# Side-chain preferences at a minibinder interface with a UspA domain protein

The target was a UspA domain-containing protein from Chromobacterium, of which the sequence used may represent a single domain. Its site combined helical segments with neighbouring loops, offering both nonpolar surface and polar groups. All structures and outcomes described here were computed, so they are forecasts of binding rather than measurements.

Target sequence: MLNKNVLVALADTHSKANARQLACELINDGHVKVFFIEFPASAKSGNQGIAKKYGDTLNAAISKMLEEHLDRDAARDRLDSGGYFTGLNKQDAQPNLLDLAALCIGKGVQVVACDLSPTDTMTKLDEIAPQYKPHSIHSVVEPWGLGVRDKYAASMIGNSLKTAKNVTAGKLMMWGANHLTLDESQATKGKSQEERLKDLETERGAKLLGQLIQDQGIQVQVLVP

Starting 63-residue minibinder: MIRVEKKDNITTIIVEENNDEEIYIIEKSDGKYKIRILHRGEIFNYTDPYLLAAILDHYDVDL

Structure prediction before any mutation:
Amino acid sequence: MLNKNVLVALADTHSKANARQLACELINDGHVKVFFIEFPASAKSGNQGIAKKYGDTLNAAISKMLEEHLDRDAARDRLDSGGYFTGLNKQDAQPNLLDLAALCIGKGVQVVACDLSPTDTMTKLDEIAPQYKPHSIHSVVEPWGLGVRDKYAASMIGNSLKTAKNVTAGKLMMWGANHLTLDESQATKGKSQEERLKDLETERGAKLLGQLIQDQGIQVQVLVP
Amino acid sequence: MIRVEKKDNITTIIVEENNDEEIYIIEKSDGKYKIRILHRGEIFNYTDPYLLAAILDHYDVDL
């Protein structure tokens, strides 16, 4: 059973299934009530995986499927036909993000996409870091892009968790590990963890995502599965 | 101008605008995607699914 006072954050190394497998287990156990994912919340500009067939964001589509009480297989078919997930998010390696979203809907678990879209990330980067213009799409995964996205995601998650429905709900998130942890393979002698976090904050213009959420008074437990 | 070339497990997106060329090379291997970007004589390598989705959506490309 998940502690209802703690947001559990799974650090996903995209080349490994460990975090996605643990997410699947926790969701199947029936204790997760809200699941936050690294997917654009409002990505219409730049065609960020929003399916034109439905005309809805992923969040709106999920809300409708939850209201309809779709089972896992029906939810998977609708998400897939809607074109919400591409590439690694729907490839056959188990479980993928499409699998997890469908599982959640089948279990009545709310799924919340709360990342900043690539287009909006690039727009924000042009505002705050004009010295590096023109930004290209890959800037969204560089340190300043991670910082901009993480500030947005932390705000979205914090706002969601303040609703009466979610205050006591079992809470899970899954995000790329570079948002949640220091890269220990890059540790150097003579630098404390505190110094490395300060360096990271300087490079990104933001603390780690878990710390940004904790700054809002929410307890976060980061797991590296 | 955008050209898309597909050969075997590699999708190449060639973007040419205003005398500038940016090339995206997306390779699927062992159930994973690798992204190589060639721009202005520099090479960038990524495996991040967020970036992959951003590229595919931005240029309206199916793998």

The binder presented a helix to target L88, P118, I137 and V141, while adjacent strands lay against target H138. Each trial made substitutions in the template, meaning the best design so far, and was compared with it.

## The binder helix and its neighbours

Trial 1 made F44L/A54Y/D57T. Binder F44 had rested against target H138, A54 against target P118 and I137, and D57 against target N47. The combination was predicted to be very harmful, and the starting design remained the template. No reliable binding pose emerged. Tyrosine may have been too bulky for the space alanine occupied, although any of the three changes could have been responsible.

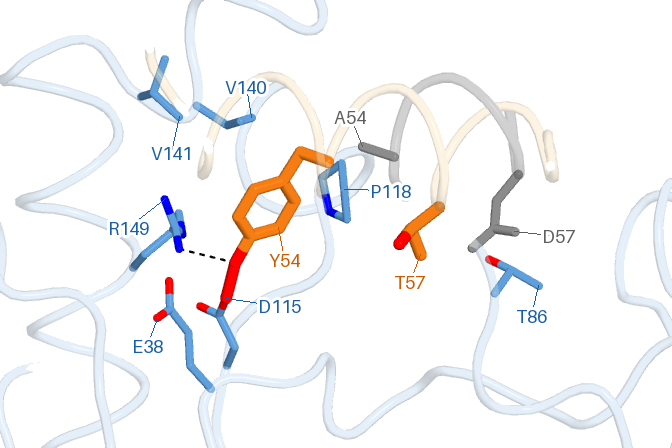
A54Y and D57T near target P118, V140 and V141, with old side chains in gray, new ones in orange and target residues in blue. Only one of the repeated predictions is pictured each time, with dashes for its possible hydrogen bonds; the text goes by what most predictions agree on, which may be fewer bonds.

Trial 2 introduced D20G/L51I/D57W. Binder D20 had no persistent partner, L51 touched target I137, H138 and V141, and D57 touched target N47. This set was predicted to be helpful and became the template. The pose shifted, and W57 spread across target F39, P40, S42, A43, K44, S117 and P118. Binder I51 kept target I137 and V141, while G20 stayed out of contact. The broad indole ring plausibly covered surface that aspartate could not reach, but its contribution was not isolated.

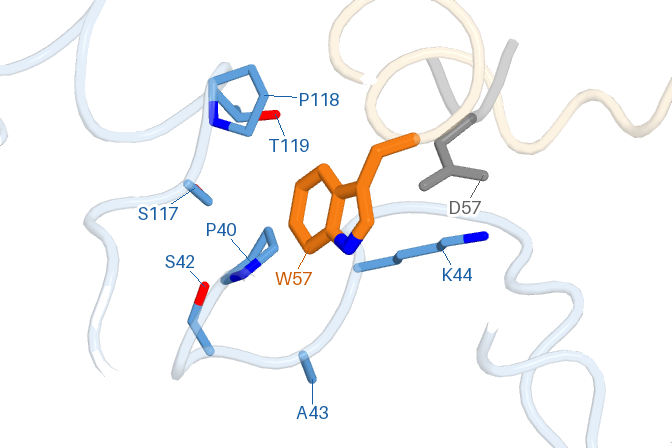
D57W beside target P40, S42, A43, K44, S117 and P118.

Trial 3 tested D62E, where the loop aspartate touched target T86 and formed a salt bridge with target K90. The longer acid was predicted to be harmless, and the template stood. E62 only grazed those residues, while binder Y33 gained contact with target L88. Either the peripheral salt bridge contributed little or the new contact offset its loss.

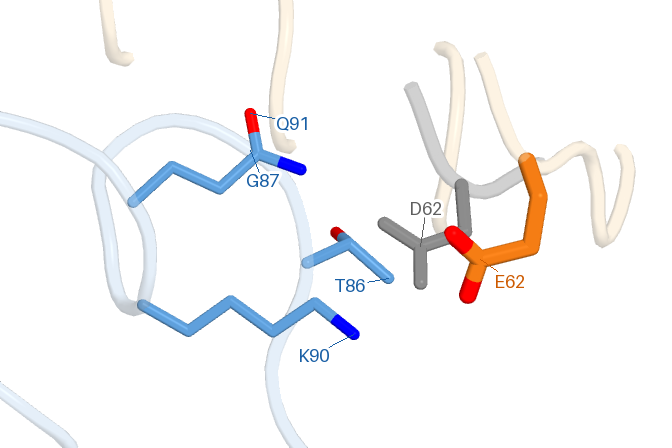
D62E near target T86 and K90.

In trial 4, F44Y/A53E altered the ring against target H138 and a helix alanine that scarcely reached target L88. Predicted to be helpful, the pair was carried forward. Y44 retained the H138 contact, while E53 lay against target G87 and hydrogen-bonded to target T86 and the backbone of L88. Binder L56 also gained contact with target T86. Glutamate was the likelier contributor, since its carboxylate could reach polar groups that alanine left unpartnered.

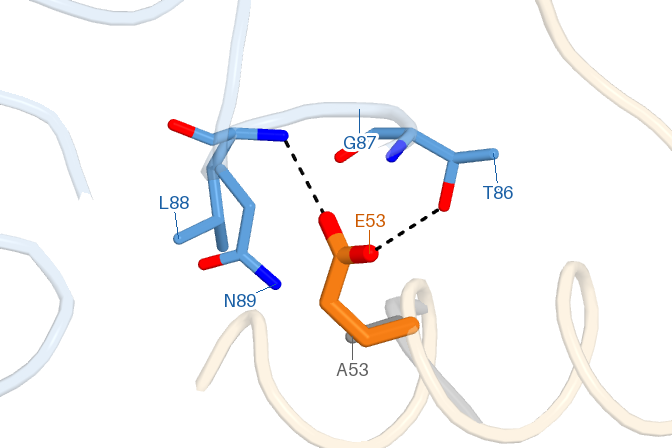
A53E alongside target T86, G87, L88 and N89.

## The loops at the rim

Trial 5 combined R40I/L63N. Binder R40 had leaned on target P134, whereas the terminal L63 had no lasting contact. The prediction was that these substitutions were very harmful, and they were discarded. N63 formed hydrogen bonds with target G87 and Q91, but I40 lost P134. Binder H39 and I51 also parted from target S136 and I137, respectively. Loosening this edge may have outweighed the new hydrogen bonds at the terminus.

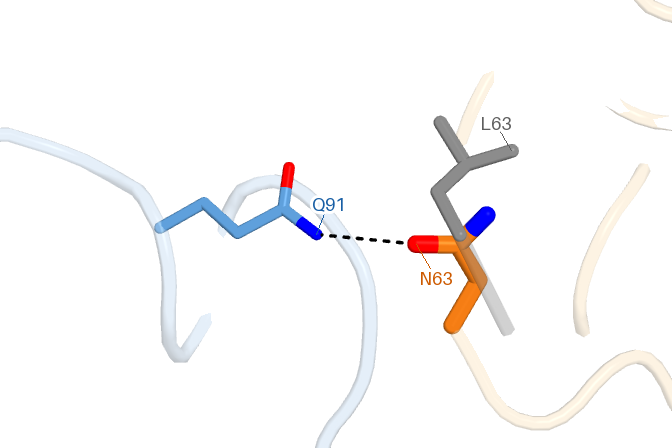
L63N next to target Q91.

## The faces toward target T86 and I137

Trial 6 made Y46R/E53D/I55L. Binder Y46 had touched target H138 and V141 and hydrogen-bonded to target E142, E53 had bonded to target T86 and L88, and I55 had met target I137. Together they were predicted to be harmful, so none was retained. R46 traded the ring's contacts for a salt bridge with target E142, and L55 still met I137. D53 bonded to target N89 and the L88 backbone but no longer to T86. Aspartate may have been too short, though the other changes clouded that reading.

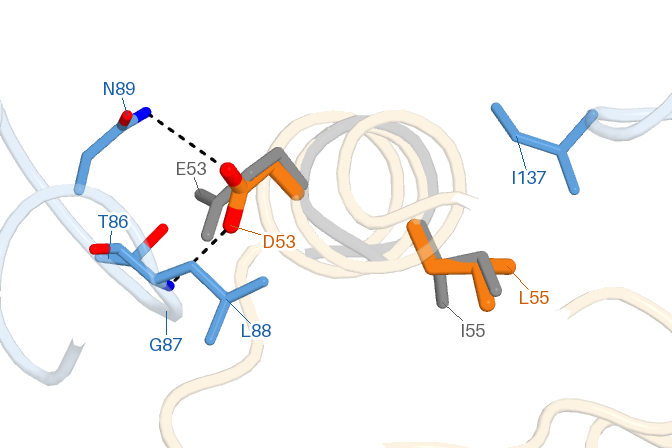
E53D and I55L with target T86, L88, N89 and I137.

Trial 7 paired the same shortening with two other changes, as I51A/E53D/Y59H. Besides the bonds of E53, this concerned binder I51, against target I137 and V141, and Y59, which just brushed I137. The result was predicted to be strongly harmful and was set aside. A51 reached only V141, H59 had no regular partner, and D53 again held the target L88 backbone without T86. Thinner hydrophobic packing probably compounded the missing hydrogen bond.

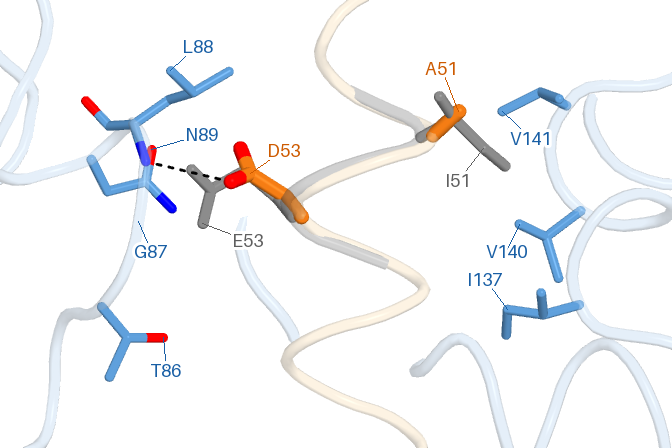
E53D and I51A facing target T86, L88, I137 and V141.

In trial 8, Y24F removed the hydroxyl from a strand residue lying against target I137. This was predicted to be harmless, and with no clear gain the template kept tyrosine. F24 made the same contact, suggesting that the ring sufficed beside this nonpolar partner.

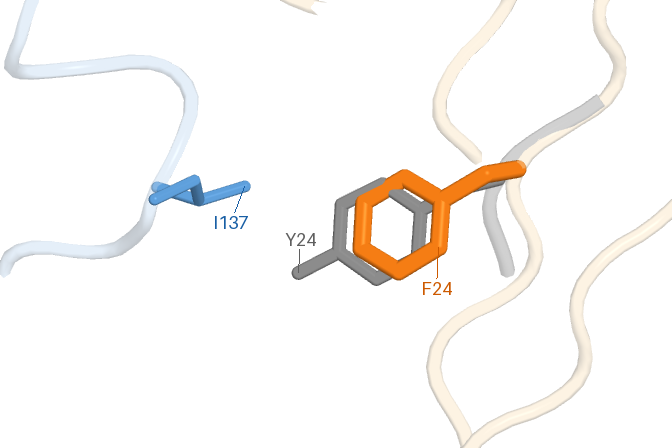
Y24F against target I137.

Trial 9 applied E53T/Y59W, replacing the glutamate bonded to target T86 and L88 and the tyrosine at the fringe of target I137. The pair was predicted to be harmful and was not adopted. T53 hardly reached target L88 and N89, and W59 found no stable partner. Threonine, although polar, presumably lacked the length to replace glutamate.

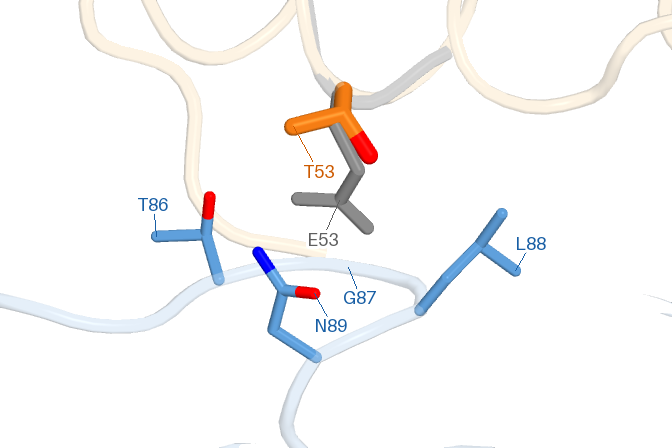
E53T near target T86, G87, L88 and N89.

Trial 10 changed that same glutamate alone, as E53I. Here the effect was predicted to be severely harmful, and E53 stayed. Isoleucine touched target L88, but its hydrocarbon side chain could bond to neither T86 nor the L88 backbone. Together with the aspartate and threonine variants, this suggested that the position needed both reach and a hydrogen-bond acceptor.

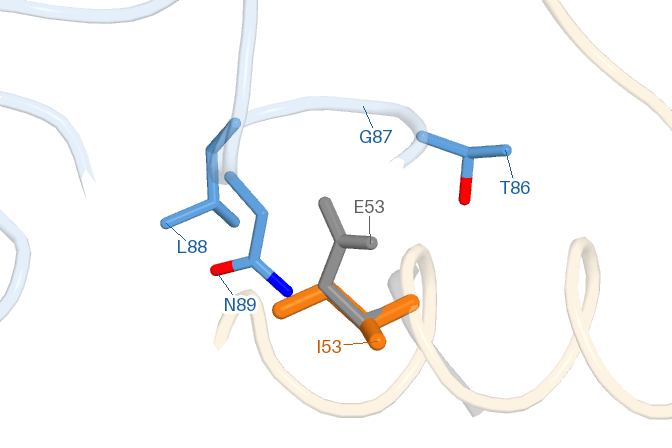
E53I beside target T86, G87 and L88.

Trial 11 made Y24T/A54L/L56D, at binder residues that had contacted target I137, P118 and T86, respectively. These changes were predicted to be highly harmful, leaving the template unchanged. The model could no longer place the binder with confidence. As in trial 1, a larger residue at position 54 accompanied loss of the pose, consistent with crowding near target P118. Removing the ring at 24 or adding charge at 56 could also have mattered.

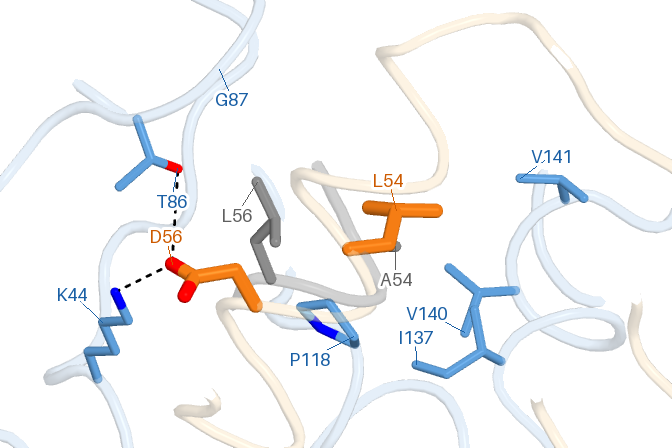
A54L and L56D near target T86, P118 and I137.

## The helix end and the following loop

Trial 12 examined H58K. The histidine had hydrogen-bonded to target T119 and nestled against T119, M122 and I137. Lysine was predicted to be harmful and was not kept. It preserved contact with target M122 and I137 but lost T119. The compact imidazole apparently combined packing with a well-placed polar atom in a way that the flexible chain could not.

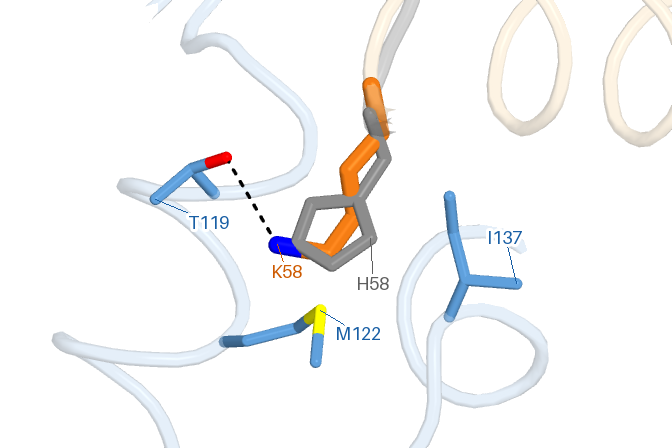
H58K among target T119, M122 and I137.

Trial 13 introduced L56F/D60R. Binder L56 had touched target T86, while D60 lay by target N47 and formed a salt bridge with target K44. The two were predicted to be harmful together, and both were dropped. F56 still met T86, and R60 hydrogen-bonded to the K44 backbone in place of the salt bridge. Binder W57 lost target K44 and S117, and E53 lost its bond to target L88. Charge reversal beside a lysine was a plausible cause, as was disturbance from the larger ring.

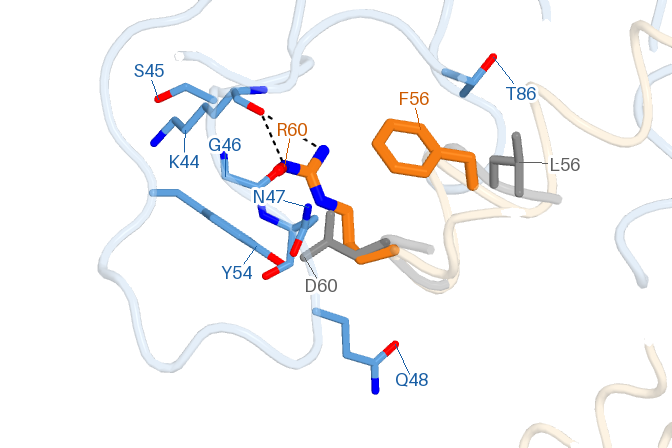
D60R and L56F with target K44, N47 and T86.

## The strands beside target L88 and H138

Trial 14 tested Y33F/Y46R. Binder Y33 had only skimmed target L88, while Y46 engaged target H138, V141 and E142. This combination was predicted to be harmless, and the template was left as it was. F33 settled against L88, and R46 again formed a salt bridge with E142. Arginine was thus tolerated in this setting, which pointed toward E53D or I55L as the cost in trial 6, unless F33 compensated here.

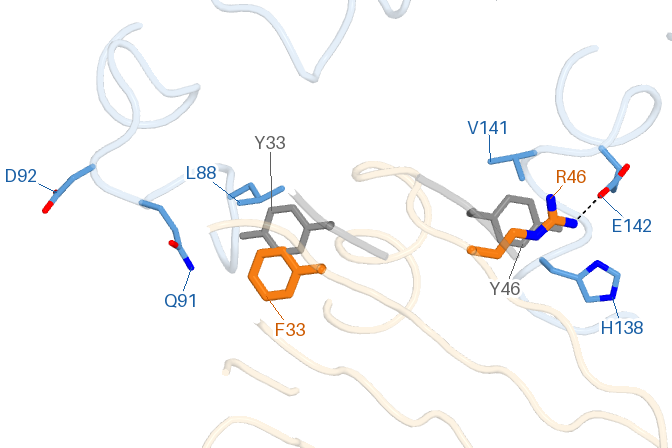
Y46R and Y33F with target L88, H138, V141 and E142.

Trial 15 made Y46H alone, again replacing the tyrosine that touched target H138 and V141 and bonded to E142. Histidine was predicted to be helpful, and it entered the template. H46 gave up V141 and E142 but both touched and hydrogen-bonded to H138, while binder Y50 gained contact with target V140. The smaller ring may have allowed a closer fit. Tyrosine had also bonded to H138 in some designs, so that bond alone did not explain the gain.

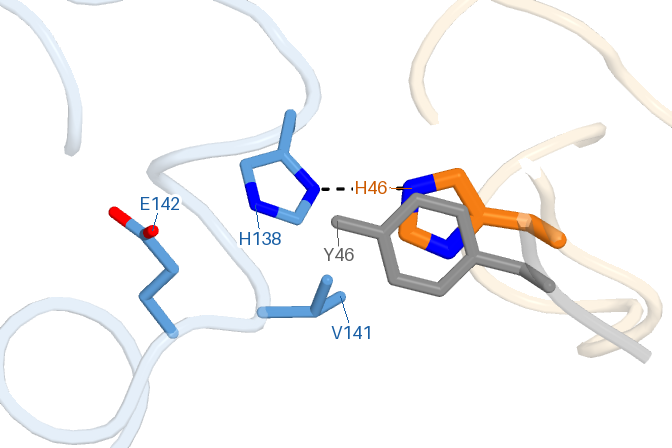
Y46H beside target H138, V141 and E142.

## The assembled interface

The best design carried D20G/F44Y/Y46H/L51I/A53E/D57W. It was predicted to bind far better than the starting design, with a confidently modelled interface.

Final sequence: MIRVEKKDNITTIIVEENNGEEIYIIEKSDGKYKIRILHRGEIYNHTDPYILEAILWHYDVDL

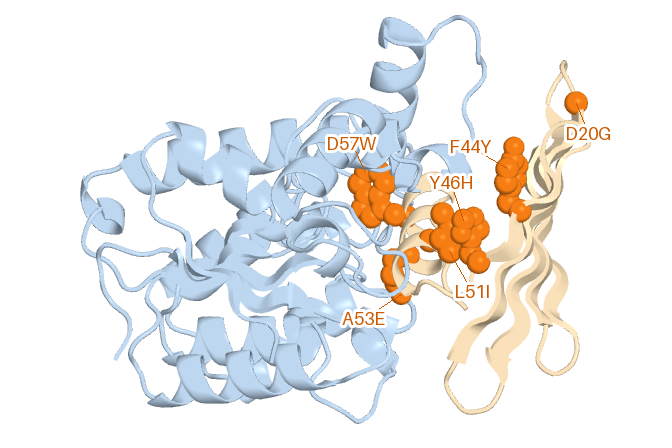
The final complex, with the target in pale blue, the binder in pale orange and side chains that differ from the start as orange spheres.

The predictions favored a binder helix that combined nonpolar packing with a few well-placed polar groups. Single substitutions gave the clearest support for glutamate at binder position 53, reaching target T86 and the L88 backbone, histidine at 58 beside target T119, and histidine at 46 against target H138. A ring without a hydroxyl sufficed at 24, and either acid served at 62.

Combined substitutions suggested, less firmly, tryptophan at binder position 57 across the target's P40–K44 loop and P118, a sizeable aliphatic residue at 51 by target V141, and alanine at 54 against target P118. They also supported keeping arginine at 40 and aspartate at 60. Binder Y50, never varied, lay against target V140, V141 and R149. The predictions argued against short or nonpolar side chains at 53 and lysine at 58, and more tentatively against bulk at 54 or positive charge facing target K44.